# Reading One Face of a MarR Family Regulator, One Side Chain at a Time

The target is a MarR family EPS-associated transcriptional regulator from Betaproteobacteria, and the sequence used here may be only one domain of it. MarR family proteins are typically DNA-binding regulators. The binder is a minibinder of 63 residues. Nobody has measured any of this: the structures and the binding outcomes below are all computed predictions.

Target sequence: MAYCVQSLNAGAALDSISAEETHLRVLRLIEVNPEMSQRELAEALGVSLGKTNYCLKALLDRGLIKVQNFRNSKNKAAYAYYLTPEGMRRKAGLTAGFLKRKIAEYQLLKREIELLKAEAGRMTDTET

Starting binder sequence: PPDRLFTPQEIALYTGFLEDLLADGEISPDEFDTLLAQLNSPDVDERRRGWAFVQREARKPPQ

The site combines helical residues of the target, running from Gln38 and Arg39 through Leu49, Gly50 and Asn53 to Lys57, Leu60 and Asp61, with strand residues such as Val67, Asn69, Tyr79 and Tyr81. It therefore offers greasy patches, two positive charges and several polar groups. The binder meets it mainly with its first helix, while its third helix touches the edge around Gly50. Each mutant below is compared with the incumbent, the best design so far, which at the outset is the starting design.

## 1. Glycine 16 to arginine with aspartate 20 to valine

Problem: Both changes sit on the binder's helix 1. Predict the direction in which the pair shifts affinity for the target.

Solution: Downward; affinity is predicted to drop, and by a large margin, so the incumbent stays. In the incumbent, the binder's Asp20 hydrogen-bonds to the backbone of the target's Gln38 and Arg39 and lies against Arg39 and Leu49. Gly16 makes only slight contact with Gln38 and Tyr79. The mutant has no reliable predicted placement. Valine brings neither a charge nor a hydrogen-bonding side chain to Arg39, a likely part of the problem, but the pair cannot be separated here.

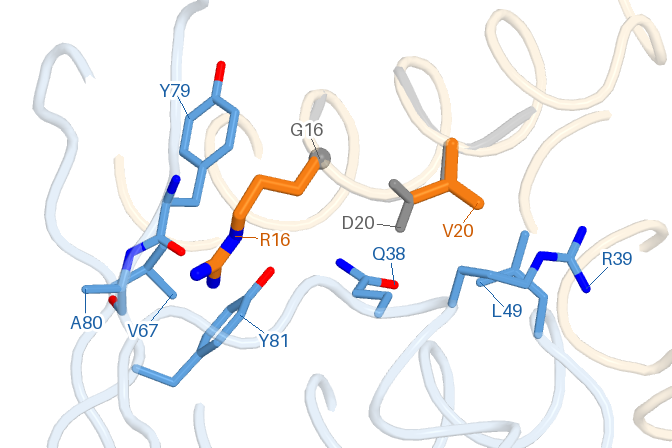
The binder's glycine 16 to arginine and aspartate 20 to valine, laid onto the incumbent's pose near the target's Gln38, Arg39, Leu49 and Tyr79, with old side chains gray, new ones orange and target residues blue. These views use one predicted model apiece and draw its polar contacts as dashes; the text follows the consensus of the predictions, so the two can differ.

## 2. Glutamate 10 to isoleucine with phenylalanine 17 to asparagine

Problem: Both positions are on helix 1 of the binder. Would this pair be a step backward?

Solution: Yes, predicted binding worsens greatly, and the incumbent is kept. The binder's Glu10 forms a salt bridge with the target's Lys57, despite having the like-charged Asp61 close by. Phe17 rests on the target's Leu49, Gly50 and Asn53. The mutant settles into no trustworthy predicted pose, so there are no new contacts to read. One change removes a charge that pairs with lysine and the other puts a small polar group where an aromatic ring was; either or both could be to blame.

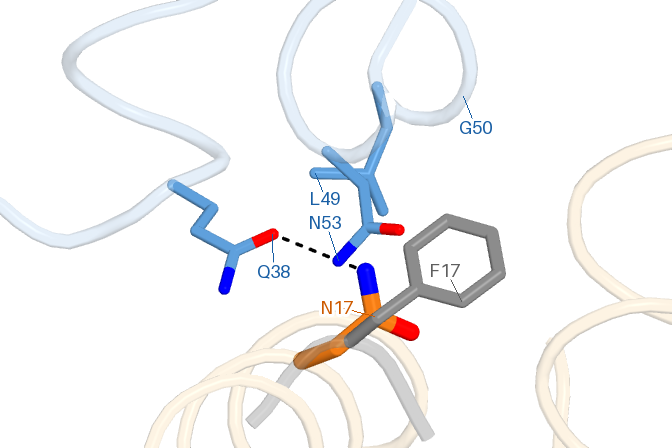
The binder's phenylalanine 17 to asparagine, beside the target's Gln38, Leu49, Gly50 and Asn53.

## 3. Leucine 13 to isoleucine

Problem: Position 13 is also on helix 1. Suppose someone swapped in isoleucine there. Would that be an upgrade for binding?

Solution: No, more of a wash: predicted affinity is about the same, and the incumbent stays. Leu13 packs against the target's Leu56 and Lys57, and its backbone hydrogen-bonds to Gln38. Isoleucine keeps that backbone bond and the contact with Leu56, but trades Lys57 for Leu60 and Val67. The two side chains are equally greasy and similar in size, which probably explains the tie.

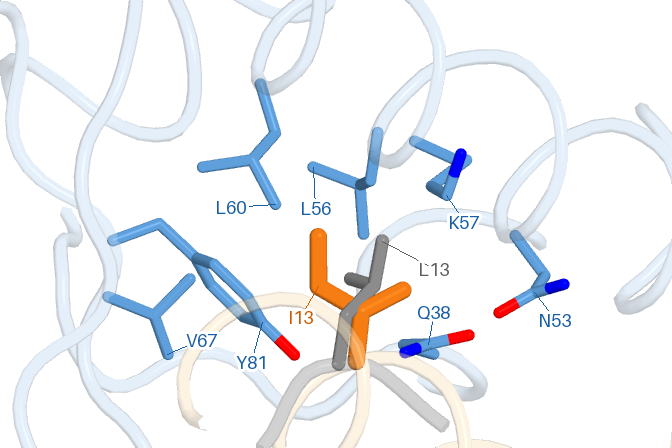
The binder's leucine 13 to isoleucine, near the target's Leu56, Lys57, Leu60 and Val67.

## 4. Valine 54 to tyrosine with alanine 58 to valine

Problem: These two changes are on the binder's helix 3, at the edge of the site. Predict the direction in which they shift affinity.

Solution: Upward; affinity is predicted to rise, and this mutant becomes the new incumbent. Val54 had only grazed the target's Asn53, whereas the binder's new Tyr54 both hydrogen-bonds to Asn53 and packs against it. At position 58, alanine touched the target's Gly50; valine leans on the target's Asn53 and Tyr54 instead. Larger side chains seem to fill space that the smaller ones left open, though the two changes came together and the gain can't be assigned to either.

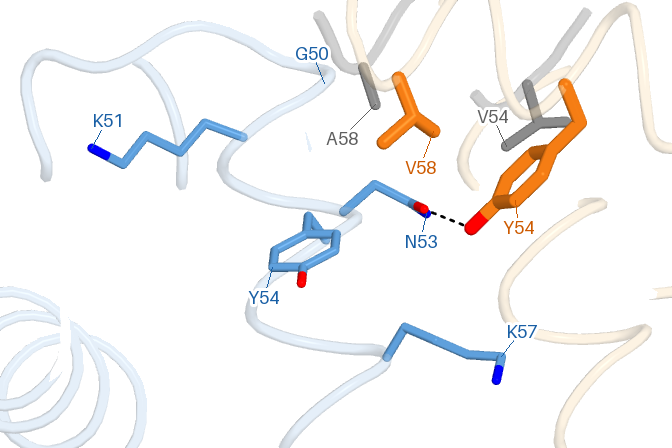
The binder's valine 54 to tyrosine and alanine 58 to valine, around the target's Gly50, Lys51, Asn53, Tyr54 and Lys57.

## 5. Alanine 12 to glycine with phenylalanine 17 to proline

Problem: Back on helix 1, two residues change at once. Would this be a step backward for the binder?

Solution: Yes, and a large one by prediction; the incumbent holds its place. Ala12 sits against the target's Val67 and Tyr79, and Phe17 covers Leu49, Gly50 and Asn53. The model cannot place the mutant with confidence. Proline generally disrupts the middle of a helix and glycine loosens one, so the helix itself may suffer along with its contacts. Which change does more harm is left open.

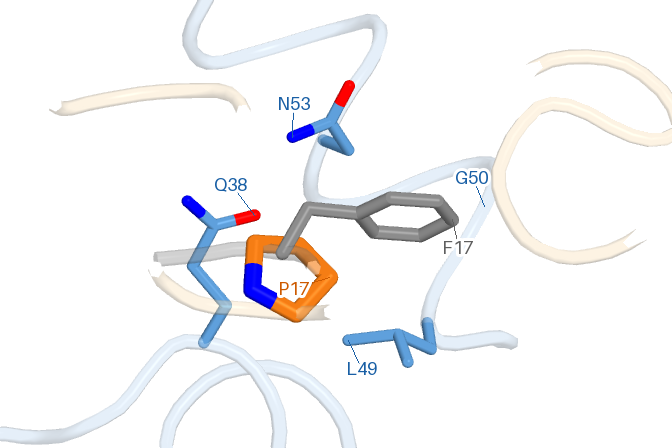
The binder's phenylalanine 17 to proline, near the target's Gln38, Leu49, Gly50 and Asn53.

## 6. Glutamate 10 to phenylalanine with glutamate 19 to lysine

Problem: Both changes replace an acidic residue on helix 1. Suppose someone swapped them in. Would that be an upgrade?

Solution: No, a downgrade: predicted binding is worse, and the incumbent stays. Phe10 still packs on the target's Lys57 but has lost the salt bridge. Lys19 gains a hydrogen bond to the backbone of Ala77 and rests on Tyr79, which Glu19 had hardly met. Elsewhere, the binder's Leu13 reaches Tyr81, and its Trp51 and Tyr54 reach Lys57, while Gln9 loses Lys66 and Tyr14 loses Lys57. The missing charge pair may outweigh the additions, but the two changes are not separated.

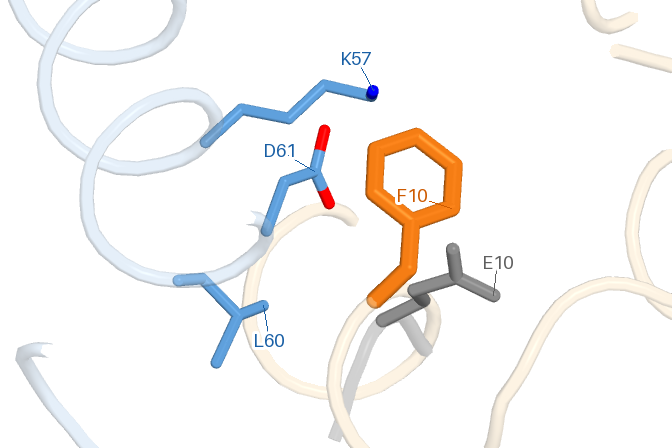
The binder's glutamate 10 to phenylalanine, near the target's Lys57, Leu60 and Asp61.

## 7. Alanine 12 to asparagine with glycine 16 to tyrosine

Problem: These positions are one turn apart on helix 1. Predict the direction in which the pair shifts affinity.

Solution: Downward; affinity is expected to drop, so the incumbent remains. Yet the contacts look richer. Asn12 keeps Ala12's packing on the target's Val67 and Tyr79 and adds a hydrogen bond to the backbone of Val67. Tyr16 hydrogen-bonds to the backbone of Glu35, Met36 and Tyr79 and packs on Tyr79 and Tyr81. Nothing in this list explains the loss, a reminder that more contacts need not mean a better predicted binder.

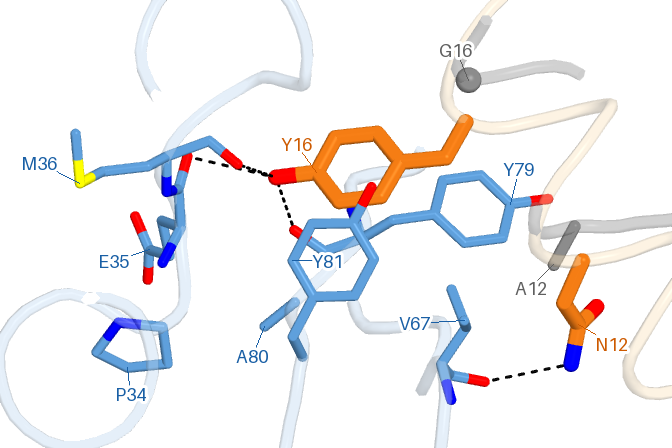
The binder's alanine 12 to asparagine and glycine 16 to tyrosine, among the target's Glu35, Met36, Val67, Tyr79 and Tyr81.

## 8. Glycine 16 to asparagine

Problem: Here position 16 changes alone, to a modest polar residue. Would it be a step backward?

Solution: Yes, predicted binding worsens, and the incumbent is retained. Gly16 scarcely meets the target's Gln38 and Tyr79. Asn16 packs on both and hydrogen-bonds to Tyr81, and the binder's Leu13 also picks up Tyr81. Again the contacts only grow, so they do not account for the result. One possibility is that this close spot has little tolerance for any side chain.

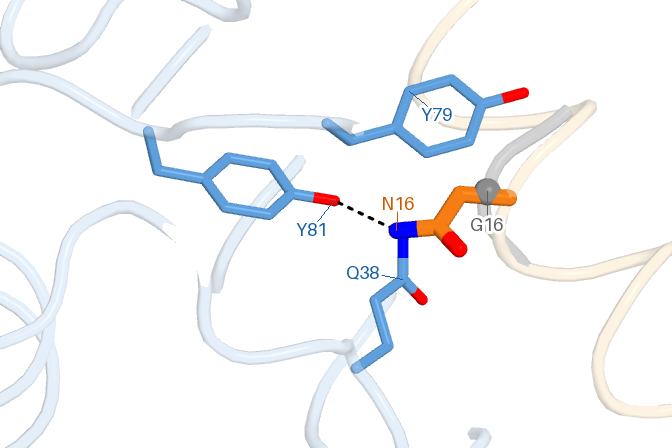
The binder's glycine 16 to asparagine, with the target's Gln38, Tyr79 and Tyr81.

## 9. Phenylalanine 17 to isoleucine

Problem: This change on helix 1 stays greasy but gives up the aromatic ring. Suppose someone swapped it in. Would binding be upgraded?

Solution: No, a downgrade by prediction; the incumbent stays. Phe17 spans the target's Leu49, Gly50 and Asn53, while Ile17 keeps only Leu49 and adds Gln38. The binder's Asp20 loses Leu49 and its Val58 loses the target's Tyr54. Arg4 now sits near the like-charged Lys57, though Glu26 gains a salt bridge with Arg39. The smaller side chain probably covers too little of this patch.

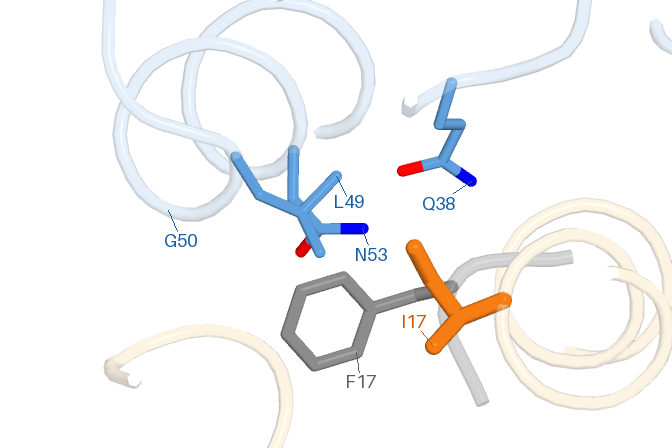
The binder's phenylalanine 17 to isoleucine, near the target's Gln38, Leu49, Gly50 and Asn53.

## 10. Glutamate 10 to glutamine with glycine 16 to methionine

Problem: Two helix 1 positions change, one losing its charge and the other gaining a long greasy chain. Predict the direction of the shift.

Solution: Downward; the predictions put affinity lower, and the incumbent is unchanged. Gln10 hydrogen-bonds to the target's Asp61 but gives up Glu10's salt bridge and packing with Lys57. Met16 packs on Gln38, Tyr79 and Tyr81, where glycine made little contact. The binder's Val58 also loses Asn53. Losing the charge pair with Lys57 is a plausible cost, but the methionine may share the blame.

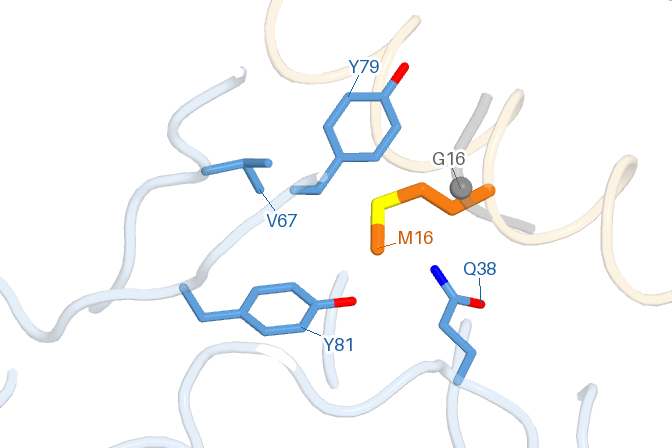
The binder's glycine 16 to methionine, near the target's Gln38, Val67, Tyr79 and Tyr81.

## 11. Alanine 12 to leucine

Problem: Position 12 on helix 1 receives a larger greasy side chain. Would this be a step backward?

Solution: No, a step forward: binding is predicted to improve, and this mutant is the new incumbent. Ala12 touched the target's Val67 and Tyr79. Leu12 keeps both and extends to Asn69, at the price of the binder's Val58 losing Asn53. The likely reason is simple: a bigger nonpolar side chain buries more surface against valine and the tyrosine ring.

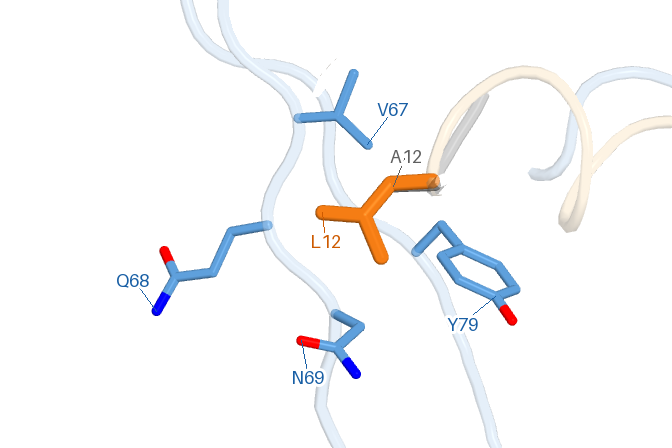
The binder's alanine 12 to leucine, against the target's Val67, Gln68, Asn69 and Tyr79.

## 12. Proline 1 to methionine

Problem: This change is at the very start of the binder, in a loop. Suppose someone swapped it in. Would that be an upgrade?

Solution: No, more of a wash; predicted affinity hardly moves, and the incumbent stays. Neither Pro1 nor Met1 holds any steady contact with the target. The one noted difference is that the binder's Leu21 no longer packs on Leu49. A residue away from the interface would be expected to matter little.

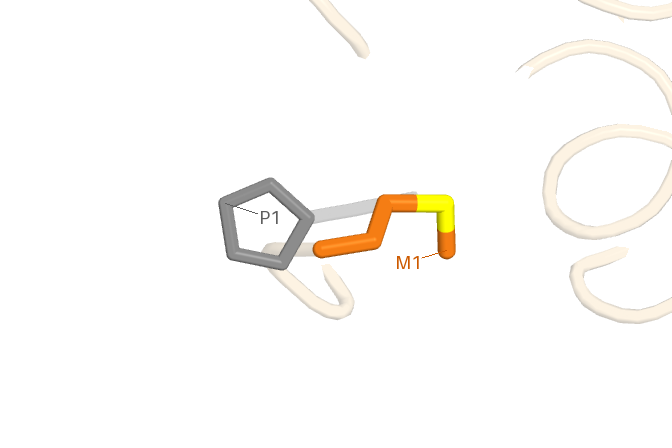
The binder's proline 1 to methionine, with no target residue close enough to be drawn.

## 13. Aspartate 20 to tyrosine

Problem: Position 20 on helix 1 is now changed by itself. Predict the direction in which affinity shifts.

Solution: Downward; a large predicted loss, and the incumbent is kept. Asp20 hydrogen-bonds to the backbone of the target's Gln38 and Arg39 and packs on Arg39 and Leu49. With tyrosine the model finds no dependable pose. Tyrosine can form hydrogen bonds, but it is much bulkier and lacks the negative charge that suits a neighbouring arginine, which probably explains the fall.

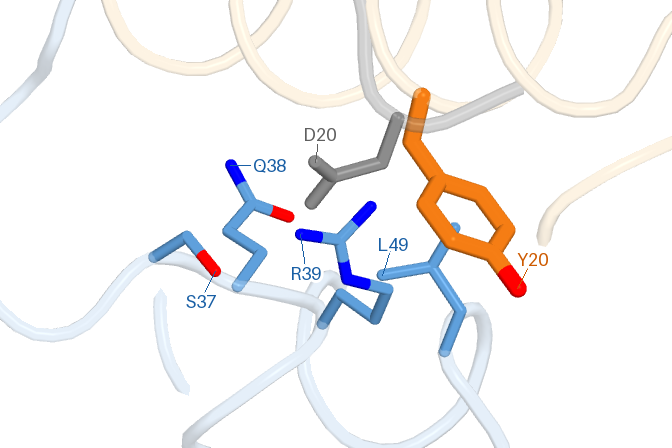
The binder's aspartate 20 to tyrosine, near the target's Ser37, Gln38, Arg39 and Leu49.

## 14. Leucine 13 to alanine

Problem: Position 13 on helix 1 is trimmed to a small side chain. Would this be a step backward?

Solution: Yes, predicted binding worsens by a wide margin, and the incumbent stands. Leu13 packs on the target's Leu56, Lys57 and Leu60, and its backbone hydrogen-bonds to Gln38. The alanine mutant has no firm predicted placement. Isoleucine at this position was roughly neutral in the earlier background, so the likely lesson is about bulk: the pocket needs a sizeable greasy side chain, and alanine is too small.

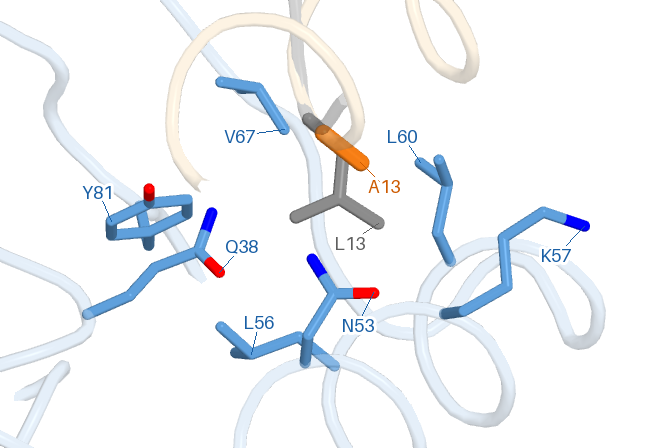
The binder's leucine 13 to alanine, laid onto the incumbent's pose near the target's Gln38, Leu56, Lys57 and Leu60.

## 15. Glutamate 19 to methionine

Problem: Position 19 on helix 1 swaps a charged side chain for a nonpolar one. Suppose someone made that swap. Would it be an upgrade?

Solution: No, a downgrade, and a large one by prediction; the incumbent remains. Glu19 both hydrogen-bonds to and packs on the target's Tyr79. Met19 keeps the packing alone. Nearby, the binder's Asp20 stops packing on Arg39, and Leu21 leaves Leu49. Methionine cannot replace the hydrogen bond, a likely part of the loss, though its size is more than that one contact readily explains.

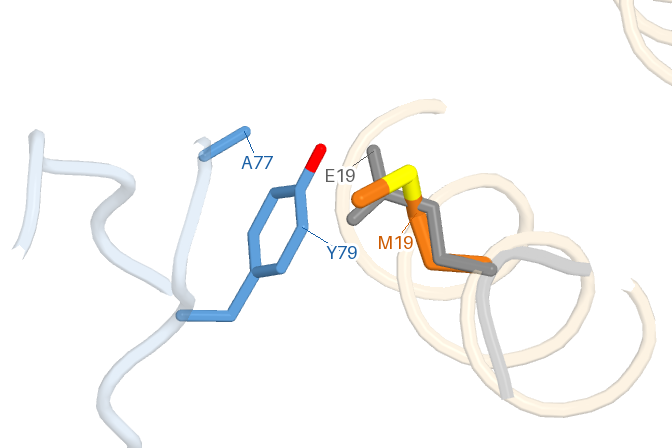
The binder's glutamate 19 to methionine, with the target's Ala77 and Tyr79.

## 16. Glycine 16 to phenylalanine

Problem: Position 16 on helix 1 takes on an aromatic ring. Predict the direction of the shift.

Solution: Downward; affinity is predicted to fall, and the incumbent stays. Phe16 packs on the target's Val67, Asn69 and Tyr79, far more than glycine managed. Its neighbours pay, however: Glu19 loses its packing on Tyr79, Asp20 its hydrogen bond to the Gln38 backbone, and Leu21 its contact with Leu49. The ring's bulk may be crowding out contacts that were already working.

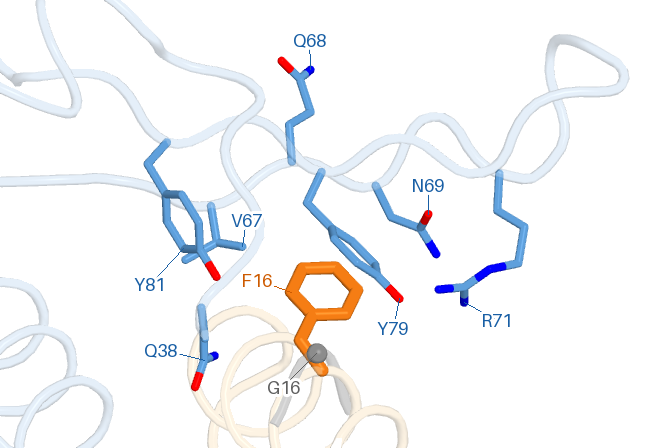
The binder's glycine 16 to phenylalanine, among the target's Gln38, Val67, Asn69, Tyr79 and Tyr81.

## 17. Phenylalanine 17 to tyrosine

Problem: This helix 1 change keeps the ring and adds one hydroxyl. Would it be a step backward?

Solution: Yes, binding is predicted to worsen, so the incumbent holds. Tyr17 retains Phe17's packing on the target's Leu49 and Asn53 and adds Gly50, while the binder's Val58 regains Asn53. Against that, Asp20 loses its packing on Arg39, and Leu21 loses Leu49. The added polar group may sit poorly in a mostly greasy contact, but that is only an inference.

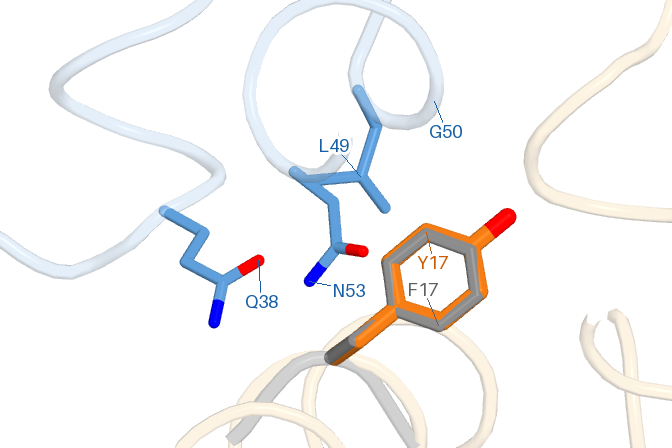
The binder's phenylalanine 17 to tyrosine, near the target's Gln38, Leu49, Gly50 and Asn53.

## 18. Leucine 12 to methionine

Problem: The incumbent's Leu12, on helix 1, gives way to another nonpolar side chain. Suppose someone swapped it in. Would that be an upgrade?

Solution: No, more of a wash; predicted affinity is about level, and the incumbent stays. Met12 packs on the same target residues as leucine: Val67, Asn69 and Tyr79. The only noted loss is the binder's Glu19 packing on Tyr79. Similar size and greasiness probably make the two interchangeable.

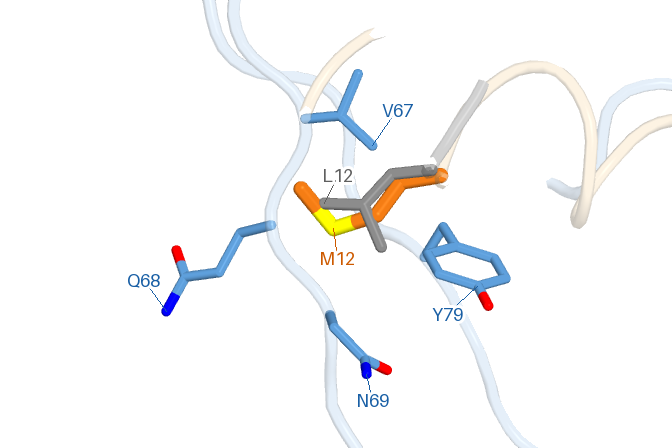
The binder's leucine 12 to methionine, against the target's Val67, Gln68, Asn69 and Tyr79.

## 19. Glutamate 26 to lysine

Problem: Position 26 lies in a loop after helix 1, and this change reverses its charge. Predict the direction of the shift.

Solution: Downward; affinity is predicted to drop, and the incumbent is kept. Glu26 makes only faint contact with the target's Arg39, and Lys26 makes no steady contact at all. With so little touching, charge is the likeliest explanation: a negative group near arginine is favorable, while a positive one is repelled.

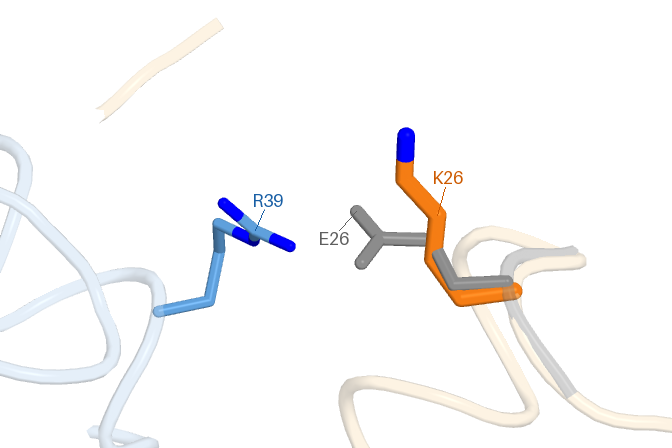
The binder's glutamate 26 to lysine, near the target's Arg39.

## The best design and what this target wants

The overall best is the starting design carrying three changes: valine 54 to tyrosine, alanine 58 to valine and alanine 12 to leucine. It is predicted to bind far better than the start.

Final binder sequence: PPDRLFTPQEILLYTGFLEDLLADGEISPDEFDTLLAQLNSPDVDERRRGWAFYQREVRKPPQ

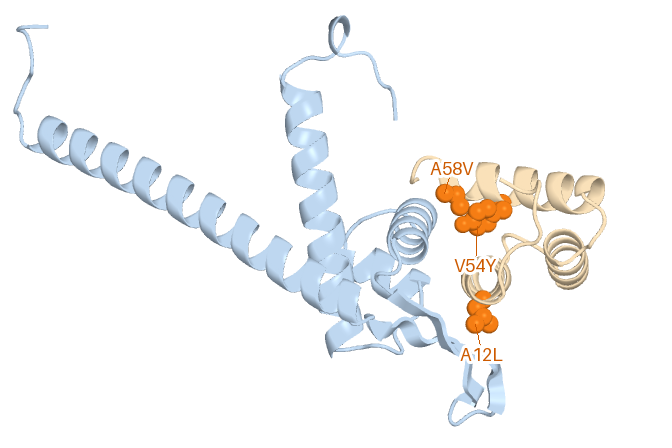
The whole final complex, with the target pale blue, the binder pale orange and the side chains that differ from the start shown as orange spheres.

The predictions favor a first helix that carries most of the interface. Position 12 wants a sizeable nonpolar side chain against the target's Val67 and Tyr79, with leucine and methionine about equal. Position 13 wants leucine or isoleucine; alanine is too small. Position 17 favors phenylalanine, since isoleucine and tyrosine each did worse alone.

Charge matters too. Aspartate at 20 suits the target's Gln38 and Arg39, and its loss alone was costly. Glutamate at 19 is favored beside Tyr79, and glutamate at 26 is better than lysine near Arg39. Glutamate at 10 pairs with Lys57 and looks worth keeping, though it was only ever changed alongside another residue.

Glycine at 16 is best left bare: asparagine and phenylalanine alone both lowered predicted affinity, even while adding contacts. On helix 3, tyrosine 54 and valine 58 helped as a pair, with their separate shares unknown. Gln9, Tyr14, Thr15, Leu21 and Asp24 also touch the target but were never varied, so their importance remains a guess.